Engineer: The target is an FHA domain-containing protein from Eggerthellaceae, and the starting design is a 67-residue minibinder.

Target sequence: MTTKCPVCDSEIQDGIESCPTCGFRLSGSTQQFKPVQIENAPAAPAAAIPEVATKTACIVVLSGITKGSKYELGRGPEPTTIGRDPKRNIFLNDMTVSRAHASIMFEQGEWIIRDEGSFNGVWVNNKSVETKVLQNNDIIQLGNFLLEFHCYVK

Starting binder: QSMMEMRLAVLARRAARLLRAARTLDELRELIAELKHKAEMIRGNPRFNRKFYRIYERAKAKARRLQ

A model of the two together, with the target as the first chain:
Amino acid sequence: MTTKCPVCDSEIQDGIESCPTCGFRLSGSTQQFKPVQIENAPAAPAAAIPEVATKTACIVVLSGITKGSKYELGRGPEPTTIGRDPKRNIFLNDMTVSRAHASIMFEQGEWIIRDEGSFNGVWVNNKSVETKVLQNNDIIQLGNFLLEFHCYVK
Amino acid sequence: QSMMEMRLAVLARRAARLLRAARTLDELRELIAELKHKAEMIRGNPRFNRKFYRIYERAKAKARRLQ
């Protein structure tokens, strides 16, 4: 029985490690890495809203060898850099990821992802983007990696 | 026509754009490696395999002109 790639819907045979069409790594989705989730929704009052609320955000890796890794995003002035170069803030070690693949910058209260000239592109919710304002729960694909963007107000 | 081919068409256009913009041997060497890998990963799609391979050959030619 064949299965479909969760990213591109191509038919793929059982046992294959990566989708031959889009490069999505299928074997990584079965690894037992737990995403780090902060389920500290305080039951405490939602009332005391400060005059200035602080937005925070993170990236959680959903697939591949580093599944479950969590990266807190900075608010500047330097972008968070993503790529295969080990000096990137988010290092994704796979040939389907460009050395300088993408970056995420906090601008005017929002996190914006930017494609830095990557070969395989930056895909957010299955759409190719050059830039995009990230929204909570956006799914980002960079080569074989699926990432999820989370933001919240503390 | 299919979602797969639509994505491959986007990637082929990106690859051509990256080739036109490349100005250094380091950029071209990286692009050449990525093009070769993409062509190998899509051997089952001869149309796009040939398209990426043609871009790969153009990238090698450009690299030779830069030295």
């Amino acid at each position: 029985m064949t299965t479909k790639c969760p990213v591109c819907d191509s038919e793929i045979q059982d046992g294959i490690e990566s989708c031959p069409t889009c490069g999505f790594r299928l074997s990584g989705s079965t690894q037992q890495f737990k995403p780090v989730q902060i389920e500290n929704a305080p039951a405490a009052p939602a009332a005391a809203i400060p005059e200035v609320a602080t937005k925070t955000a993170c990236i959680v890796v959903l697939s591949g060898i580093t599944k479950g890794s969590k990266y807190e995003l900075g608010r500047g002035p330097e972008p968070t850099t993503i790529g295969r170069d080990p000096k990137r803030n988010i290092f994704l070690n796979d040939m389907t990821v460009s050395r300088a693949h993408a970056s995420i910058m906090f601008e005017q209260g929002e996190w914006i992802i930017r494609d830095e000239g990557s070969f395989n592109g930056v895909w957010v919710n299955n759409k190719s983007v050059e830039t995009k304002v990230l929204q909570n729960n956006d799914i980002i694909q960079l080569g074989n990696f699926l990432l999820e963007f989370h933001c919240y107000v503390k | 026509q299919s979602m797969m081919e639509m994505r491959l068409a986007v990637l082929a256009r990106r690859a051509a754009r990256l080739l036109r913009a490349a100005r250094t041997l380091d950029e071209l060497r990286e692009l050449i490696a990525e093009l070769k890998h993409k062509a190998e990963m899509i051997r089952g799609n001869p149309r796009f395999n040939r398209k990426f391979y043609r871009i790969y050959e153009r990238a090698k030619a450009k690299a030779r002109r830069l030295q």

How does the binder sit?

Analyst: The structures and outcomes here are all computed, with each effect judged from a predicted interface and none measured in a lab. The binder has three helices and meets the target mostly with the first two. Binder residues A15, L18, L31, E34, L35, K38 and F52 gather around F119, in a target loop. On helix 1, R7, V10 and L11 lie against target W123, while R14 and R17 pair with acidic target residues. On helix 2, E30 pairs with target R84 and R99. Each step mutates the best binder so far, which we call the reference, and is compared with it.

Engineer: What does E30→L do, on helix 2?

Analyst: Predicted binding is far weaker. In the reference, binder E30 forms salt bridges with target R84 and R99 and also rests against R99. With leucine, no reliable pose emerges. The likely reason is that a hydrocarbon side chain offers the arginines no opposite charge. E30 stays.

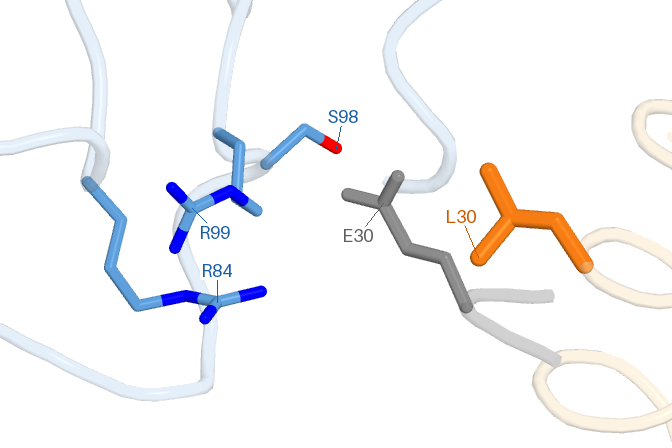
E30→L near target R84, S98 and R99, with the old side chain in gray, the new one in orange and target residues in blue. These views use one predicted model apiece and draw its polar contacts as dashes; the text counts only contacts that most of the models share.

Engineer: And E34→Y, a turn further along?

Analyst: That is computed to be unfavorable. Binder E34 hydrogen-bonds to target S98 and lies against F119. Tyrosine instead touches target F119 and N120, hydrogen-bonding to N120 and the F119 backbone. But the pose shifts: binder E30 gains contact with F119 while losing its salt bridge to R99, and binder A15 and L35 come off F119. The bulky ring seems to make its contacts at its neighbors' expense, and it is dropped.

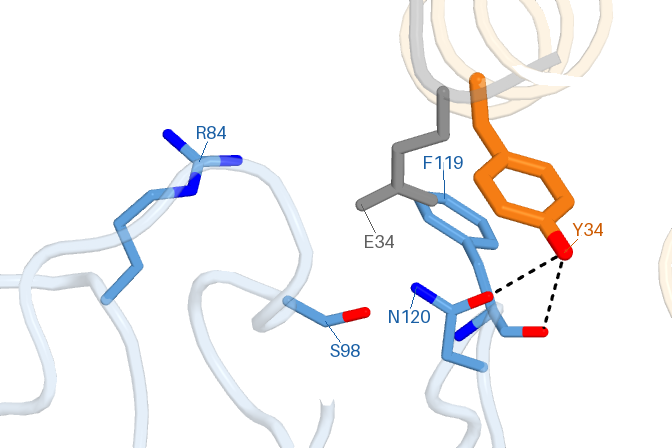
E34→Y with target R84, S98, F119 and N120.

Engineer: What about R14→H/F52→Q, on helices 1 and 3?

Analyst: Predicted affinity falls sharply. Binder R14 bridges to target D115 and E130, hydrogen-bonds to the side chain and backbone of S118, and lies over G121. Binder F52 touches target F119. The variant has no dependable pose. Histidine lacks arginine's reach and steady charge, and glutamine removes an aromatic contact, so either could be responsible. Neither is kept.

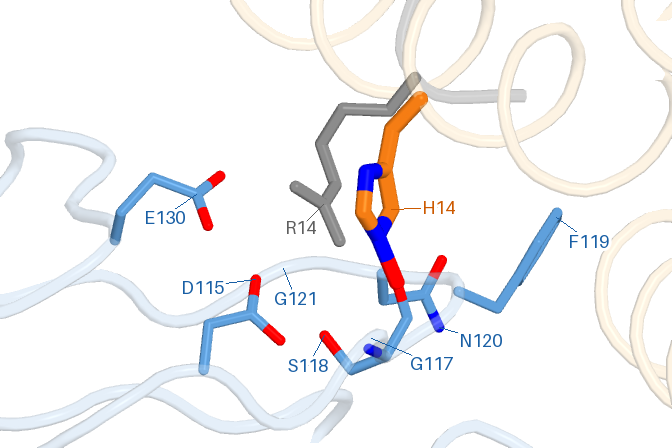
R14→H with target D115, S118, G121 and E130.

Engineer: How does M41→L/I42→R fare, late in helix 2?

Analyst: The pair is expected to reduce affinity greatly. Binder M41 only grazes target C19 and P20, and I42 grazes P20 and T21, yet the variant cannot be placed with confidence. Such light contacts don't explain the loss. Arginine might disturb the binder's own packing, but the mutations aren't tested apart. The reference stands.

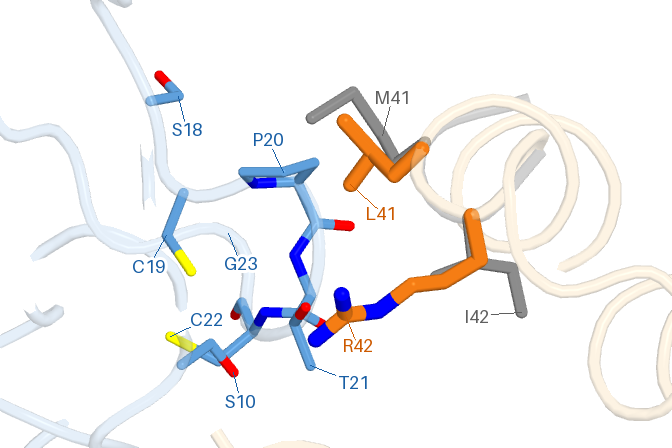
M41→L/I42→R laid onto the earlier design's pose, near target C19, P20 and T21.

Engineer: What happens with N45→Y, in the loop after helix 2?

Analyst: Predicted binding is stronger. Neither asparagine nor tyrosine holds a steady contact with the target, so the contacts give no reason for the gain. An effect on the loop's shape is one possibility. The Y45 design becomes the reference.

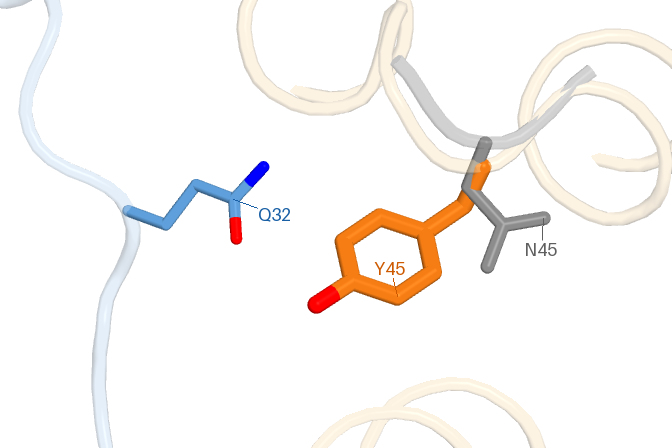
N45→Y near target Q32, with the old binder laid onto the new pose.

Engineer: And R14→S, on helix 1?

Analyst: It is computed to be highly unfavorable. Serine is too short and uncharged to replace the links from binder R14 to target D115, E130 and S118, and no convincing pose remains. Here the mutation acts alone, which supports the inference that this pocket needs a long, positive side chain. The reference keeps R14.

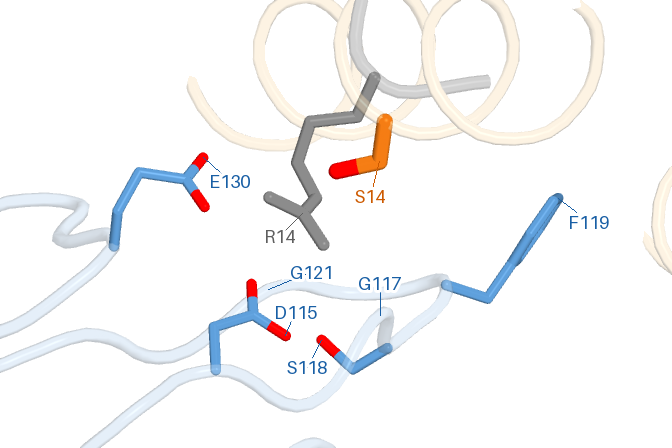
R14→S with target D115, S118, G121 and E130.

Engineer: What does L35→M do, on helix 2?

Analyst: Predicted affinity falls. Binder residue 35 lies against target F119 as either leucine or methionine, but the pose moves. Branched leucine may seat the ring better than flexible methionine, though the contacts alone don't show that. L35 remains.

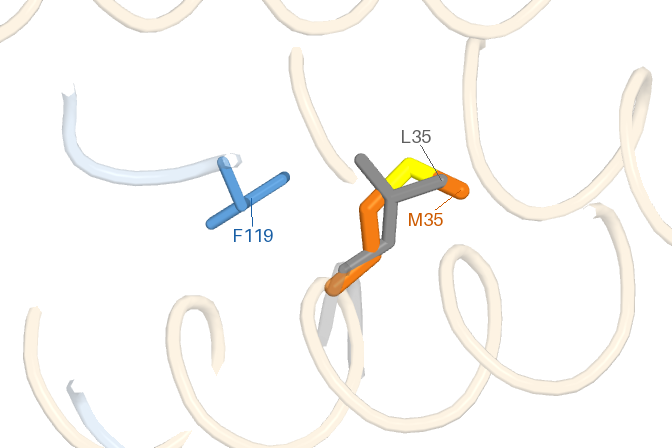
L35→M beside target F119, with the old binder laid onto the new pose.

Engineer: How about M3→L/E30→Q, on helices 1 and 2?

Analyst: Together they are expected to reduce affinity. Binder M3 has no steady target contact, and L3 finds target P35. Meanwhile Q30 merely brushes target R99, the salt bridges to R84 and R99 are gone, and the pose shifts. Glutamine has nearly glutamate's shape without its charge, so the result fits the charge explanation for E30→L, although L3 may contribute. Both are discarded.

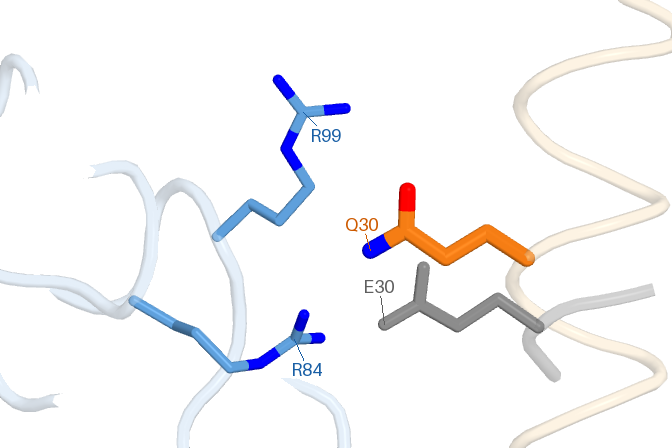
E30→Q with target R84 and R99.

Engineer: What comes of L35→W/K38→R, both on helix 2?

Analyst: Predicted binding is much weaker. Binder L35 and K38 both press on target F119, and K38 hydrogen-bonds to target N120. With the larger pair, the pose becomes uncertain. Crowding around F119 is plausible, but neither mutation can be singled out, and neither goes forward.

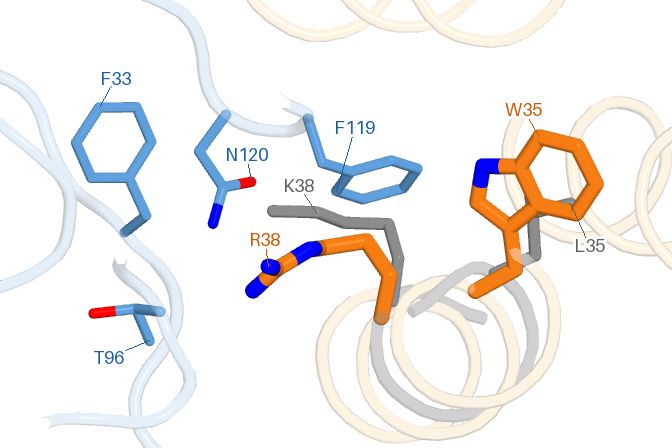
L35→W/K38→R laid onto the earlier design's pose, near target F33, T96, F119 and N120.

Engineer: And K38→Y by itself?

Analyst: Predicted affinity falls steeply. Lysine can lay its slender chain along target F119 while its amine hydrogen-bonds to N120. Tyrosine yields no trustworthy pose. Both replacements tried at binder position 38 have broad, flat ends, which may not fit there. K38 is retained.

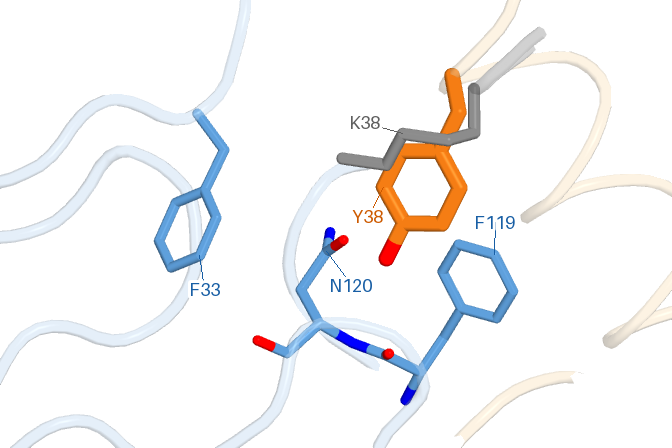
K38→Y laid onto the earlier design's pose, near target F33, F119 and N120.

Engineer: What about R7→V, on helix 1?

Analyst: This is computed to be strongly unfavorable. Binder R7 lies on target W123 and, in this reference, hydrogen-bonds to target N126, whereas its partner in the starting design is Q141. The valine variant has no well-defined pose. Valine probably cannot cover the tryptophan ring, and its side chain cannot hydrogen-bond. R7 stays.

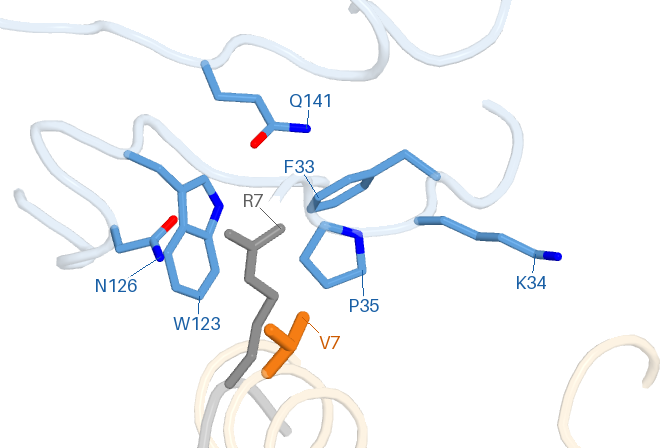
R7→V with target W123, N126 and Q141.

Engineer: How does I42→V compare, late in helix 2?

Analyst: Predicted binding is about the same. Neither side chain steadily touches the target in this comparison, although the pose shifts. The binder seems to tolerate a slightly smaller hydrophobic residue here. With no gain, the reference keeps I42.

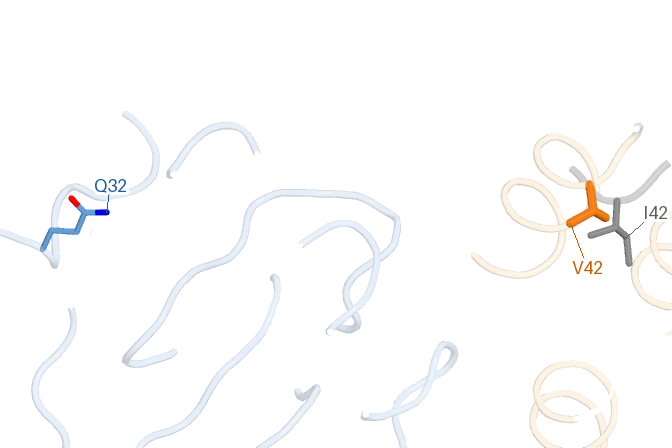
I42→V near target Q32.

Engineer: And A39→I, on the same helix?

Analyst: It is expected to enhance affinity. Binder position 39 has no lasting target contact before or after, so the interface doesn't account for it. Isoleucine might improve packing within the binder, but that is conjecture. I39 joins Y45 in the new reference.

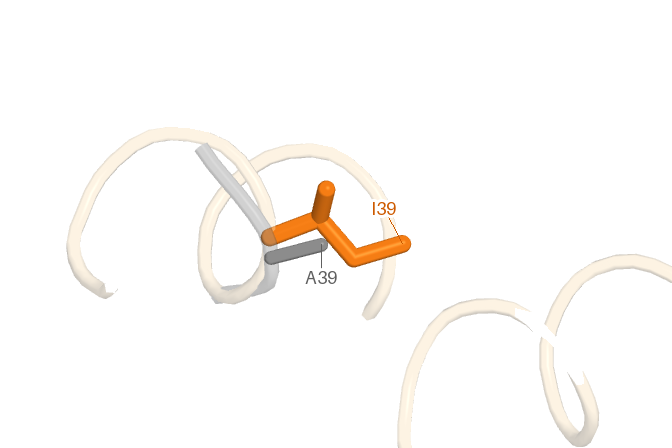
A39→I with the old binder laid onto the new pose and no target residue close enough to be drawn.

Engineer: What does E34→L/K36→E do, also on helix 2?

Analyst: Predicted affinity rises. Binder L34 gives up glutamate's hydrogen bond to target S98, keeps the contact with F119 and adds one with M95. Binder position 36 has no steady target contact either way. Elsewhere, binder M4 settles against target T21, and binder E30 gains a hydrogen bond to the R99 backbone. Leucine plausibly suits the hydrophobic surface of M95 and F119 without tyrosine's bulk, but the credit belongs to the pair. Both enter the reference.

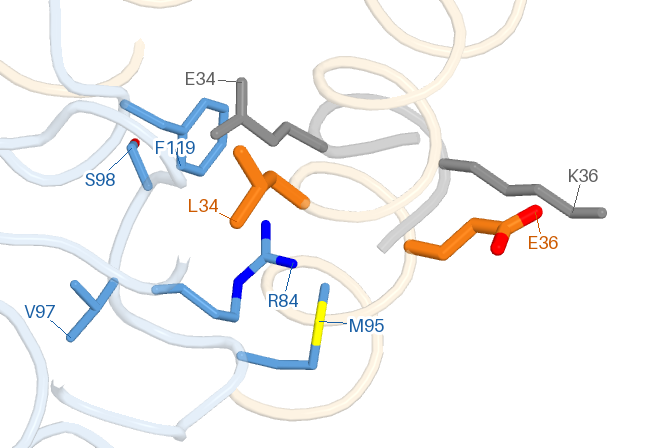
E34→L/K36→E with target M95, S98 and F119.

Engineer: What about A15→S/D26→E, on helices 1 and 2?

Analyst: Predicted binding is weaker by a wide margin. Binder A15 sits against target F119, which serine hardly reaches. Binder D26 has a salt bridge to target R99 in this reference, while E26 holds no steady contact despite having the same charge. Binder M4 also leaves target T21. A hydroxyl beside the ring or a misplaced carboxylate could each be costly, and this step can't separate them. Both are rejected.

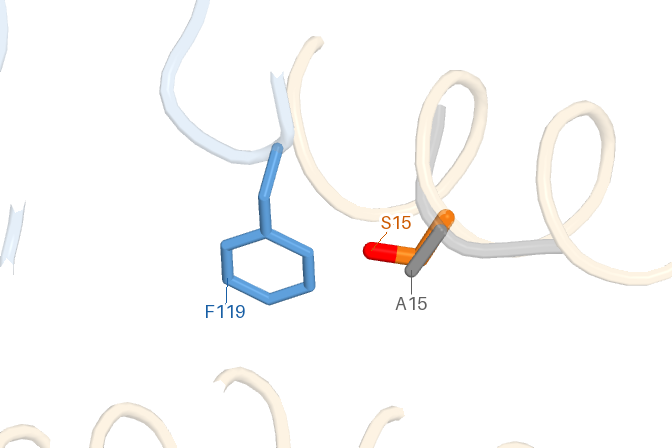
A15→S beside target F119.

Engineer: And L31→F/Y45→W, on helix 2 and the following loop?

Analyst: The pair is computed to be roughly neutral. Binder F31 touches target F119 as leucine does. Binder Y45 skims target S10 and E11 in this reference, while W45 rests on target C8. Binder L11 gains contact with target W123, and binder L34 with S98. Against that, the binder loses M4 on target T21, L18 on F119 and the salt bridge from D26 to R99. Gains and losses may cancel, and the reference is unchanged.

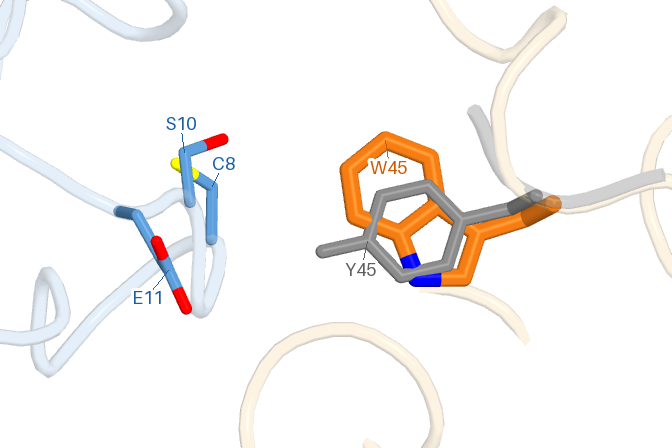
Y45→W with target C8, S10 and E11.

Engineer: What does S2→G do, near the binder's N-terminus?

Analyst: Predicted affinity is essentially unchanged. Binder S2 only brushes target D9, and glycine makes no steady contact, so there seems to be little to lose. S2 stays.

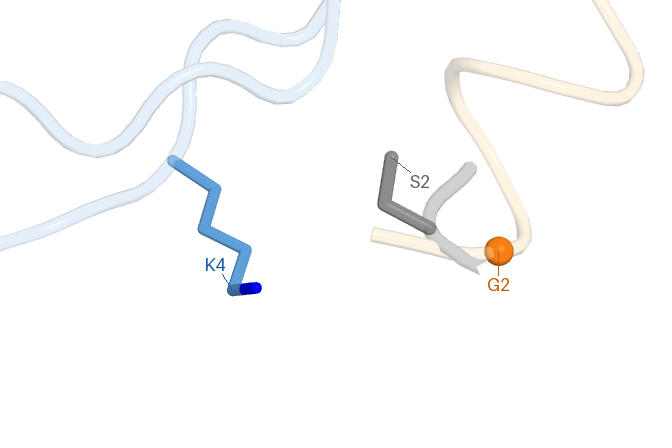
S2→G near target K4.

Engineer: Which design comes out best overall?

Analyst: The one carrying E34→L/K36→E/A39→I/N45→Y. Its predicted binding is far stronger than the starting design's, and its interface is modelled with confidence.

Final binder: QSMMEMRLAVLARRAARLLRAARTLDELRELIALLEHKIEMIRGYPRFNRKFYRIYERAKAKARRLQ

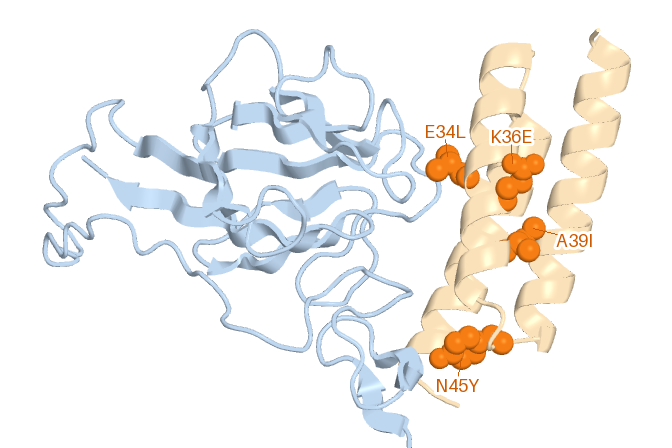
The whole final complex, with the target in pale blue, the binder in pale orange and side chains that differ from the start as orange spheres.

Engineer: So what does this target want from a binder?

Analyst: The predictions favor a snug, mostly hydrophobic cradle for target F119, built from binder A15, L18, L31, L34, L35, K38 and F52. Leucine is preferred to methionine at 35. Leucine at 34, introduced alongside E36, extends the cradle to target M95, which binder H37 also touches.

Around that core, they favor long or charged side chains matched to their partners: binder R14 for target D115, E130 and S118, R7 across target W123, K38 reaching target N120, and E30 facing target R84 and R99. Binder R17 and D26 add salt bridges, though neither is tested alone. I39 and Y45 each improve predicted binding without a steady target contact when introduced, so positions outside the main interface deserve attention too.

The predictions argue against shortening R7 or R14, removing the charge at 30, or putting tyrosine at 34 or 38. They also caution against counting on a new contact, since it can come with a shifted pose and the loss of existing ones.